# Mutations in a minibinder designed against an Evansella golgin subfamily B protein

The target is an Evansella protein annotated as Golgi autoantigen, golgin subfamily b, macrogolgin, possibly represented here by one domain.

Target sequence: MNTSITHYMMNVKETVEEAQKELLDIKIIREYDPTEYSYAFKQLKELEEEASVLLETATPEEQVAIREARDLVLYTQEVMTRGI

Starting binder sequence: SPSLGELASELSEAANATRILMGMLMILRMLRDEGQPLDEAAKREALRLAERFLRRRRAERIGRGASANVEDATDEEIAALTEEVARRLRAQQ

Structure prediction before any mutation:
Amino acid sequence: MNTSITHYMMNVKETVEEAQKELLDIKIIREYDPTEYSYAFKQLKELEEEASVLLETATPEEQVAIREARDLVLYTQEVMTRGI
Amino acid sequence: SPSLGELASELSEAANATRILMGMLMILRMLRDEGQPLDEAAKREALRLAERFLRRRRAERIGRGASANVEDATDEEIAALTEEVARRLRAQQ
């Protein structure tokens, strides 16, 4: 059972969705609550680092899934740092 | 419990949502740079349109089967949605 990888992918999904909500709050609706934004960004960074550990023991199929999840994490962070 | 394939599909839809959100931020920046006043109600309506679009795409993909290739929102689809949003926001003046 690939429990740690499915848990990782679920965590990526949940954290990216939270980051999307914080982007909405900060960049589209409100601009003055940076605490939740910074927390979501920190969680995304931790998920990026966790991918490196998981890749060390992943099968080739698992590596594809982990890399795709990491790419989403990185892209979401990039959007979060972009100006508006 | 979800499979790797189901989770990969969920992440692909999350990626489409992030791309659309990026497009919305770019349009809002463009309108602000043009001097257009934007209220919060207009911004929320724009996001409701984007959410409806994503929900429809997800439903269409599920209707084709869970094993269908996950499709990114095309640049044309994103442009069409963001232009519709811009059109609605300008019309509120």

No binding measurements enter this account, and every structure and effect is a prediction.

## A15L, T18F and K43V

On the binder's first helix, Ala15 grazes target Leu72, while Thr18 hydrogen-bonds to target Gln20 and lies against Tyr75 and Val79. On its second, Lys43 hydrogen-bonds to the backbone of target Ile28. As a variant of the starting parent sequence, the triple mutant is a weaker predicted binder. Leu15, Phe18 and Val43 all find nonpolar contacts, but both hydrogen bonds disappear, a loss that the added packing may not repay.

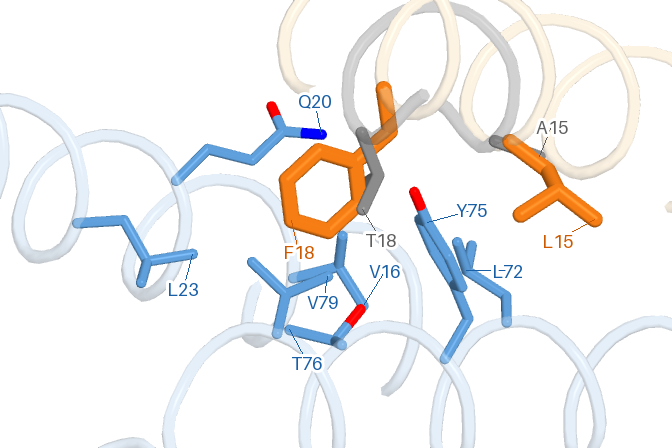
T18F and A15L near target Gln20, Leu72 and Tyr75, with old side chains gray, new ones orange and target residues blue. Dashes in these pictures mark polar contacts in a single prediction; the text goes by what most predictions agree on, which may be fewer bonds.

## L11F

Here L11F is examined, at a first-helix leucine nestled among target Met9, Val12, Lys13, Ala69 and Leu72. Predicted binding is greatly diminished. No reliable pose emerges, so the new contacts are unknown, although a rigid ring may fit poorly between these two target helices.

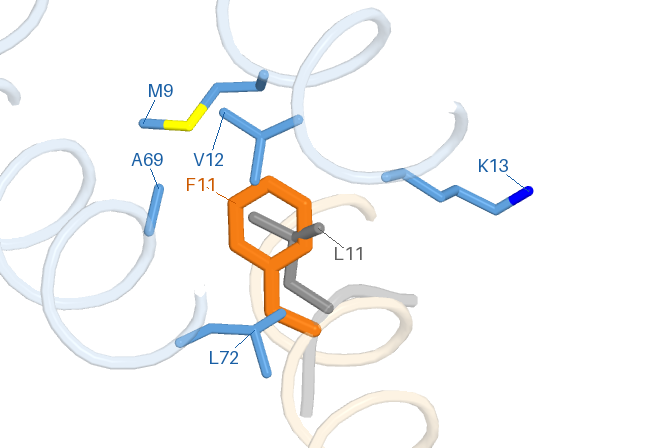
L11F with target Met9, Val12, Lys13, Ala69 and Leu72.

## E40Y

E40Y replaces a second-helix glutamate that only brushes target Ile29. The variant is probably indistinguishable in predicted affinity from the parent sequence, which is retained. The tyrosine rests on Ile29 while binder Arg29 loses target Ile84, changes that may offset each other.

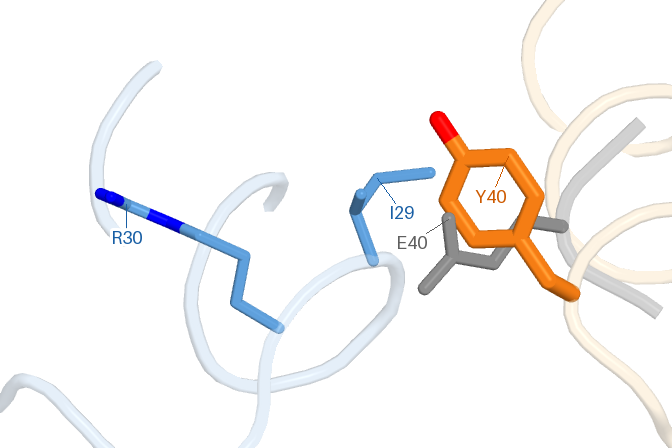
E40Y beside target Ile29 and Arg30.

## L28Y, R29W and L47A

Binder Leu28 and Arg29, on the first helix, contact target Ile28 and Ile84 respectively, and Leu47, on the second, contacts target Leu24. For this variant, the predicted strength of binding shrinks. Trp29 lies against target Gly83 and Ile84 and hydrogen-bonds to the latter's backbone, but Tyr28 and Ala47 hardly reach the target. Losing the packing of both leucines plausibly outweighs the gain.

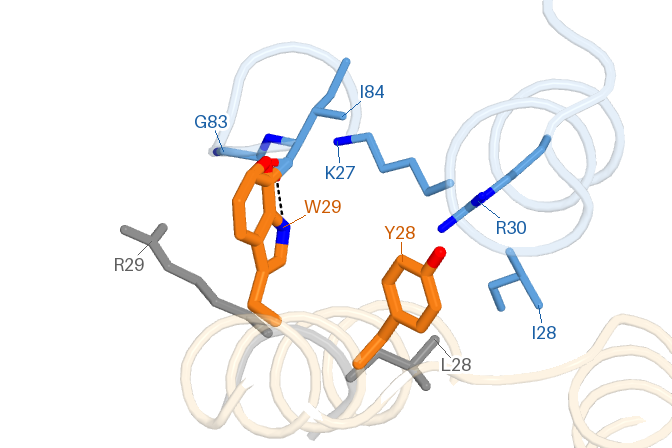
R29W and L28Y near target Lys27, Ile28, Gly83 and Ile84.

## M22A

M22A shortens a first-helix methionine that lies against target Val79 and Arg82. This binder is predicted to bind more strongly and becomes the parent sequence. Ala22 keeps only Val79, but binder Thr18 gains a hydrogen bond to target Thr76, and binder Leu21 and Met24 reach target Ile28. The benefit may come from the helix settling differently in this sequence.

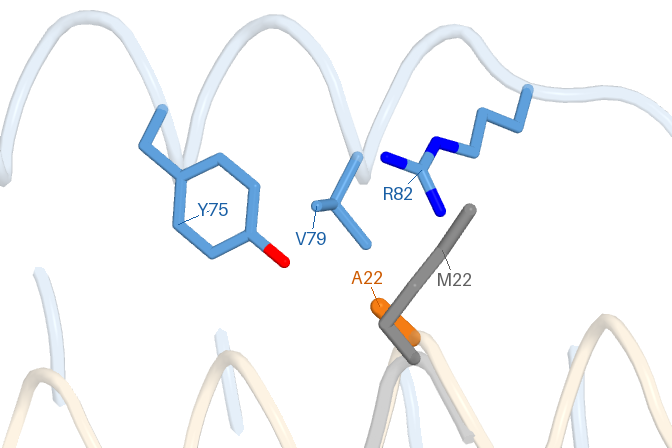
M22A with target Tyr75, Val79 and Arg82.

## R32P

Binder Arg32, late in the first helix, touches target Ile84 and hydrogen-bonds to its backbone. R32P is expected to be severely detrimental to binding relative to the parent sequence. The pose shifts, the proline merely grazes target Arg82, and contacts are lost as far away as binder Thr18. Proline lacks a backbone amide hydrogen and probably distorts the helix, besides removing the arginine's interactions.

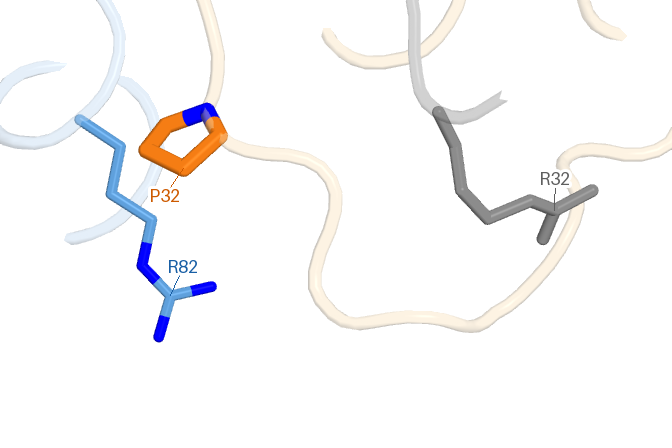
R32P near target Arg82, with the old binder laid onto the new pose.

## E10F

Binder Glu10, early in the first helix, rests against target Lys13. As a variant of the parent sequence, E10F is a weaker binder in the model. The ring also touches Lys13, but binder Leu7 loses target Thr6 and binder Leu11 loses target Val12. An acidic side chain may suit the neighboring lysine better, although no salt bridge is modelled.

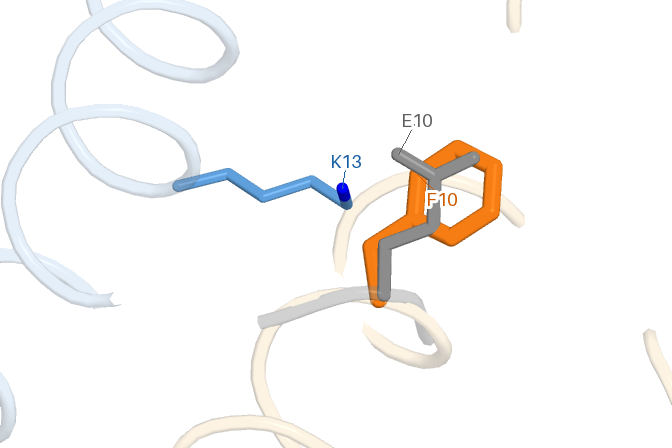
E10F beside target Lys13.

## A15V, T18L and A22D

Here three first-helix positions are examined: Ala15 near target Leu72, Thr18 hydrogen-bonded to target Gln20 and Thr76, and Ala22 on target Val79. Computed binding is diminished. Val15 contacts Leu72, and Asp22 forms a hydrogen bond with target Tyr75 and a salt bridge with Arg82. Leu18, however, cannot make the threonine's hydrogen bonds, which is one possible cause among the three mutations.

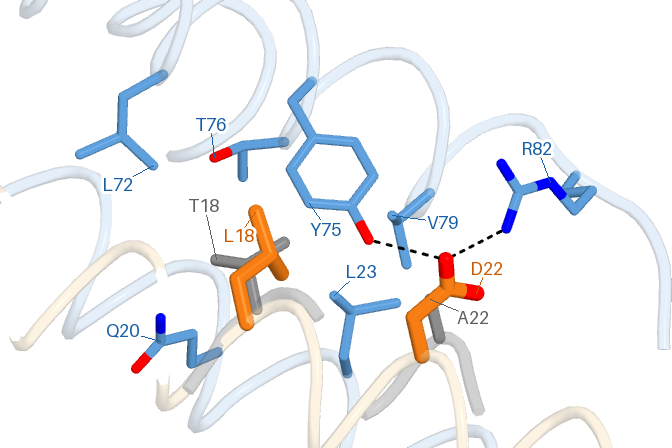
T18L and A22D near target Gln20, Tyr75, Thr76, Val79 and Arg82.

## L7A, T18F and M26V

Within the first helix, Leu7 covers target Thr6, Met9 and Met10, Thr18 bonds to target Gln20 and Thr76, and Met26 has no lasting target contact. The variant is predicted to bind more loosely than the parent sequence. Ala7 loses Met10, Val26 remains uninvolved, and Phe18 spreads to target Val16 and Leu23 without hydrogen bonding. Again, removing the hydroxyl at position 18 accompanies a decline, though never in isolation.

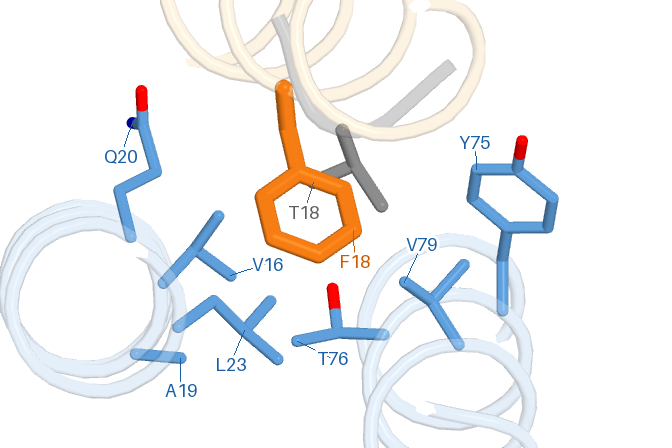
T18F among target Val16, Gln20, Leu23, Tyr75, Thr76 and Val79.

## M24L, R29Q and L38K

Binder Met24 touches target Ile28, binder Arg29 touches target Ile84, and Leu38, in a binder loop, skims target Glu31. With these mutations, the expected strength of binding falls. Binder Leu24 and Gln29 keep their predecessors' partners, while Lys38 finds no stable one. The cost may be indirect, since binder Arg32 and Lys43 lose hydrogen bonds to the backbones of target Ile84 and Ile28.

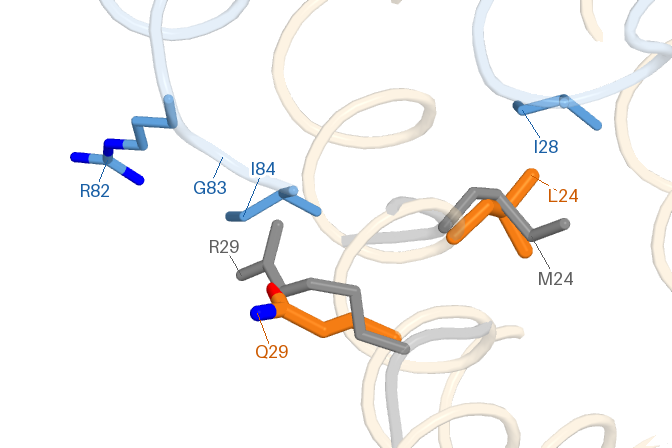
R29Q and M24L near target Ile28, Gly83 and Ile84.

## R29E

R29E reverses the charge of the binder residue lying against target Ile84. This binder is predicted to bind more weakly than the parent sequence. The glutamate still touches Ile84, but binder Arg32 lets go of it. Because Ile84 ends the modelled target chain, repulsion from its terminal carboxylate is a plausible explanation.

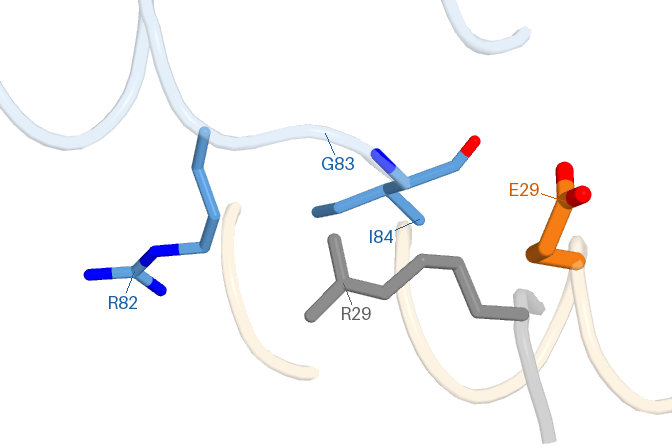
R29E with target Arg82, Gly83 and Ile84.

## R29M

R29M places an uncharged side chain at the same position beside target Ile84. It is expected to be neutral for binding, and the parent sequence stands. The methionine moves to target Gly83, and binder Arg88 and Gln92 pick up contacts. Binder Arg32 again loses Ile84, so that loss alone hardly explains the glutamate result. Avoiding negative charge here seems more important than keeping positive charge.

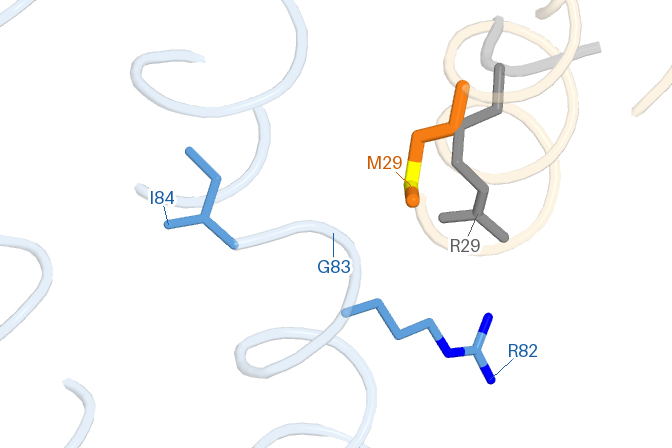
R29M with target Arg82, Gly83 and Ile84.

## P2V, E40R and L47Y

Pro2, in the binder's opening loop, lightly touches target Thr6 and Met10, while second-helix Glu40 and Leu47 contact target Ile29 and Leu24. As a variant of the parent sequence, this combination is a weaker predicted binder. Arg40 forms a salt bridge with target Glu31, Tyr47 keeps Leu24, and Val2 only brushes Thr6. Binder Lys43 loses its backbone hydrogen bond and packing with target Ile29, which may outweigh the new ion pair.

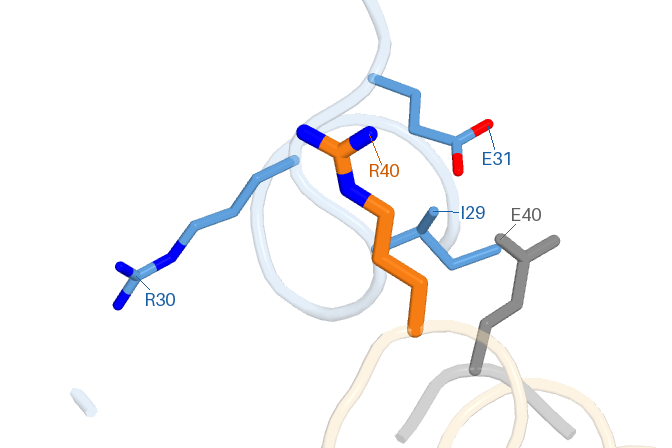
E40R with target Ile29, Arg30 and Glu31.

## L25R

Here L25R is examined, at a first-helix leucine lying against target Lys27 and Ile28. Predicted binding is enhanced, and the variant becomes the parent sequence. The arginine runs along target Leu23 and hydrogen-bonds to the backbone of Val79, while binder Leu21 and Met24 trade target Ile28 for Leu24. Its length probably allows it to combine nonpolar packing with bonding to a carbonyl near the end of a target helix.

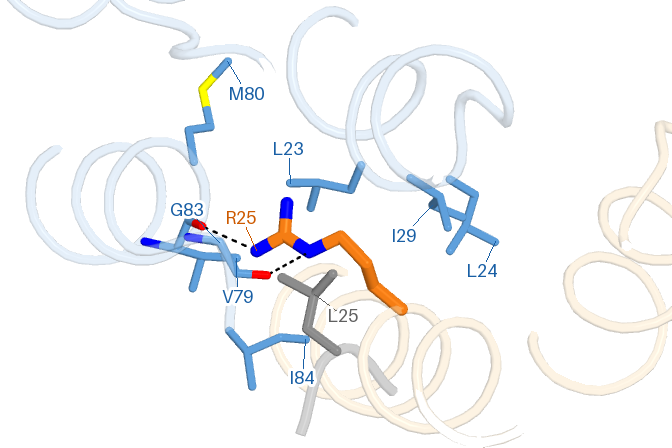
L25R near target Leu23, Leu24, Val79 and Gly83.

## R25H

R25H replaces the new binder arginine, which contacts target Leu23 and the backbone of Val79. Modelled binding is looser than for the parent sequence. Histidine touches target Lys27 and Ile84 instead and makes no backbone hydrogen bond. Like leucine, it appears to lack the reach needed for that interaction.

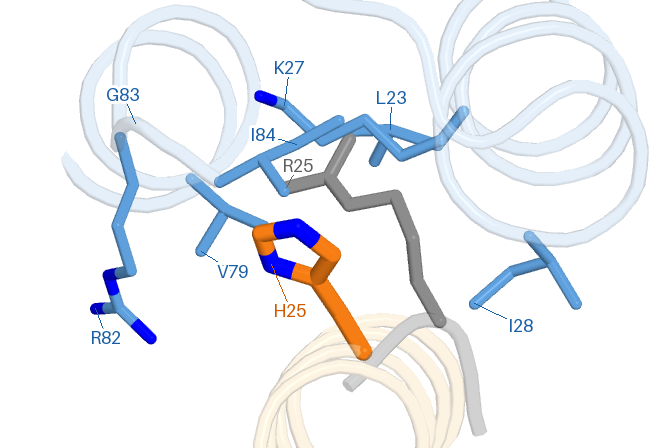
R25H near target Leu23, Lys27, Val79 and Ile84.

## L28Q

In the current parent sequence, binder Leu28 lies against target Ile29. For the L28Q variant, the computed strength of binding shrinks sharply. The glutamine contacts target Ile28 and bonds to its backbone, but binder Arg25 and Arg32 lose their hydrogen bonds to target Val79 and Ile29. A polar amide may rearrange this patch at the expense of more useful interactions.

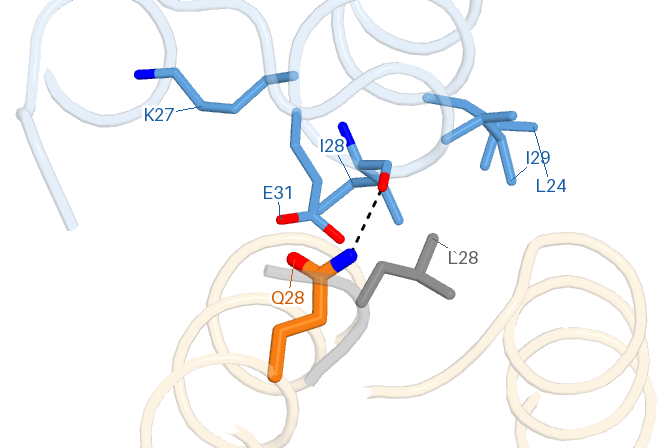
L28Q near target Lys27, Ile28, Ile29 and Glu31.

## A14T, A22M and E40Y

On the binder, Ala14 hydrogen-bonds through its backbone to target Gln20, Ala22 touches target Val79, and Glu40 grazes target Ile26. The triple mutant is predicted to bind more strongly and becomes the parent sequence. Thr14 keeps the hydrogen bond and adds packing on target Val16 and Leu72, Met22 regains target Arg82, and Tyr40 only skims target Ile29. The threonine's packing is a plausible contributor, but no variant isolates it. The return of methionine suggests that the best residue at position 22 may depend on its neighbors.

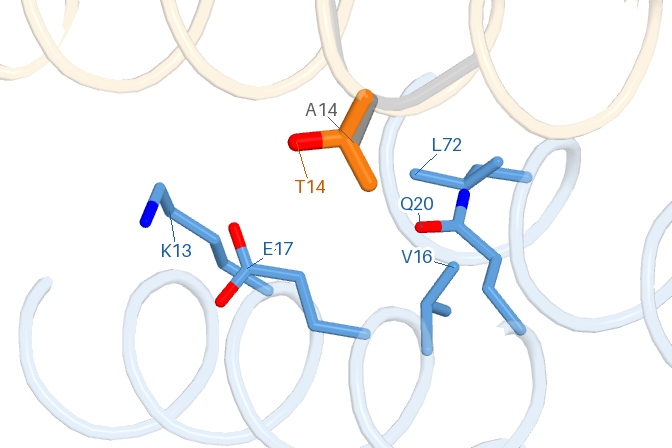
A14T with target Lys13, Val16, Gln20 and Leu72.

## L28W

Binder Leu28 now rests against target Glu31. L28W is expected to be detrimental to binding relative to the parent sequence. Tryptophan keeps that contact and hydrogen-bonds to Glu31, but binder Arg25 loses its bonds to the backbones of target Arg82 and Gly83. As with glutamine, a local gain seems to come at the cost of the arginine's anchoring.

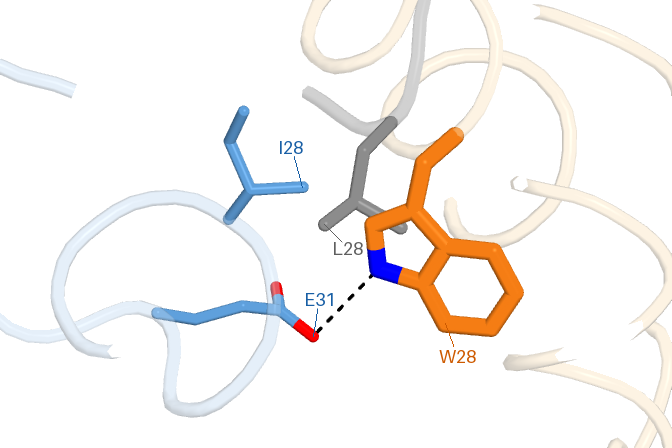
L28W with target Ile28 and Glu31.

## L11F with Thr14 and Arg25 present

Binder Leu11 here contacts target Met9, Lys13, Ala69 and Leu72. As a variant of this parent sequence, L11F is a far weaker predicted binder. The ring keeps those partners and adds target Val12, so the contacts do not explain the decline. Its recurrence in a second background suggests a poor fit in shape.

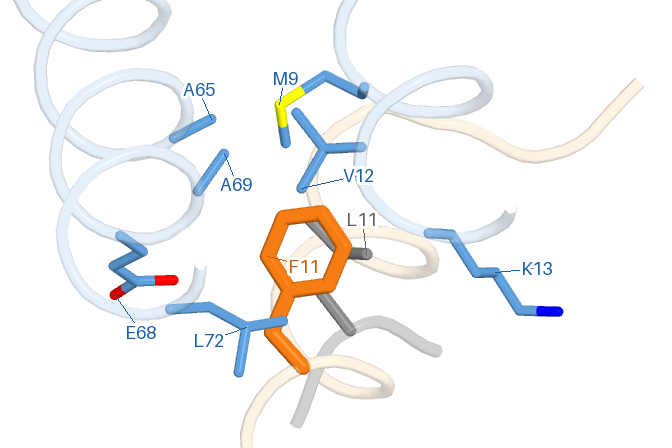
L11F among target Met9, Val12, Lys13, Ala69 and Leu72.

## The resulting design and the target's preferences

The best design overall carries A14T, L25R and E40Y, with position 22 back at methionine. It is predicted to bind far better than the starting design, through a confidently modelled interface.

Final binder sequence: SPSLGELASELSETANATRILMGMRMILRMLRDEGQPLDYAAKREALRLAERFLRRRRAERIGRGASANVEDATDEEIAALTEEVARRLRAQQ

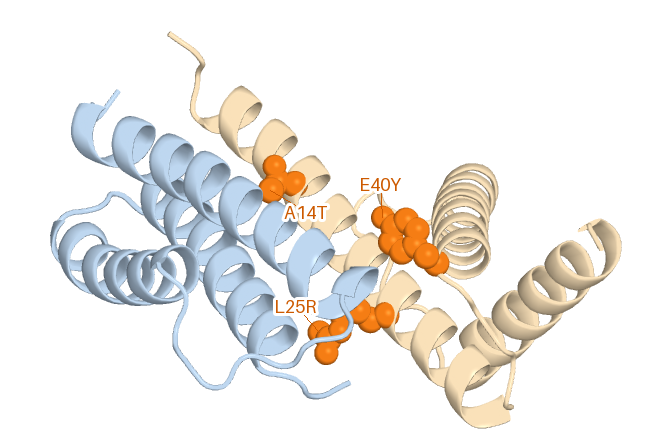
The final complex, with the target pale blue, the binder pale orange and side chains that differ from the start as orange spheres.

The predictions favor a binder whose first helix carries most of the interface. Near its start, Leu7 covers target Thr6, Met9 and Met10, Glu10 lies beside target Lys13, and Leu11 fits against target Ala69 and Leu72. Phenylalanine is disfavored at position 10 and strongly so at 11. In the middle, small polar residues appear suitable, with Thr14 and Thr18 both engaging target Gln20, although their mutations were assessed only in combinations. Binder Leu21 packs on target Leu23, Leu24 and Ile28, and position 22 accommodates alanine or methionine against target Val79.

Farther along, the predictions favor a long hydrogen-bond donor at position 25, where arginine reaches the backbones of target Val79, Arg82 and Gly83 despite the nearby positive charge of target Lys27. Leucine is preferred at binder position 28, and arginine or methionine at 29. Binder Arg32 and Lys43 form salt bridges with target Glu31, and binder Leu47 covers target Ile28 and Ile29. The predictions argue against polar or bulky replacements at binder position 28, glutamate at 29, proline at 32, and added contacts that displace existing hydrogen bonds to the target's backbone.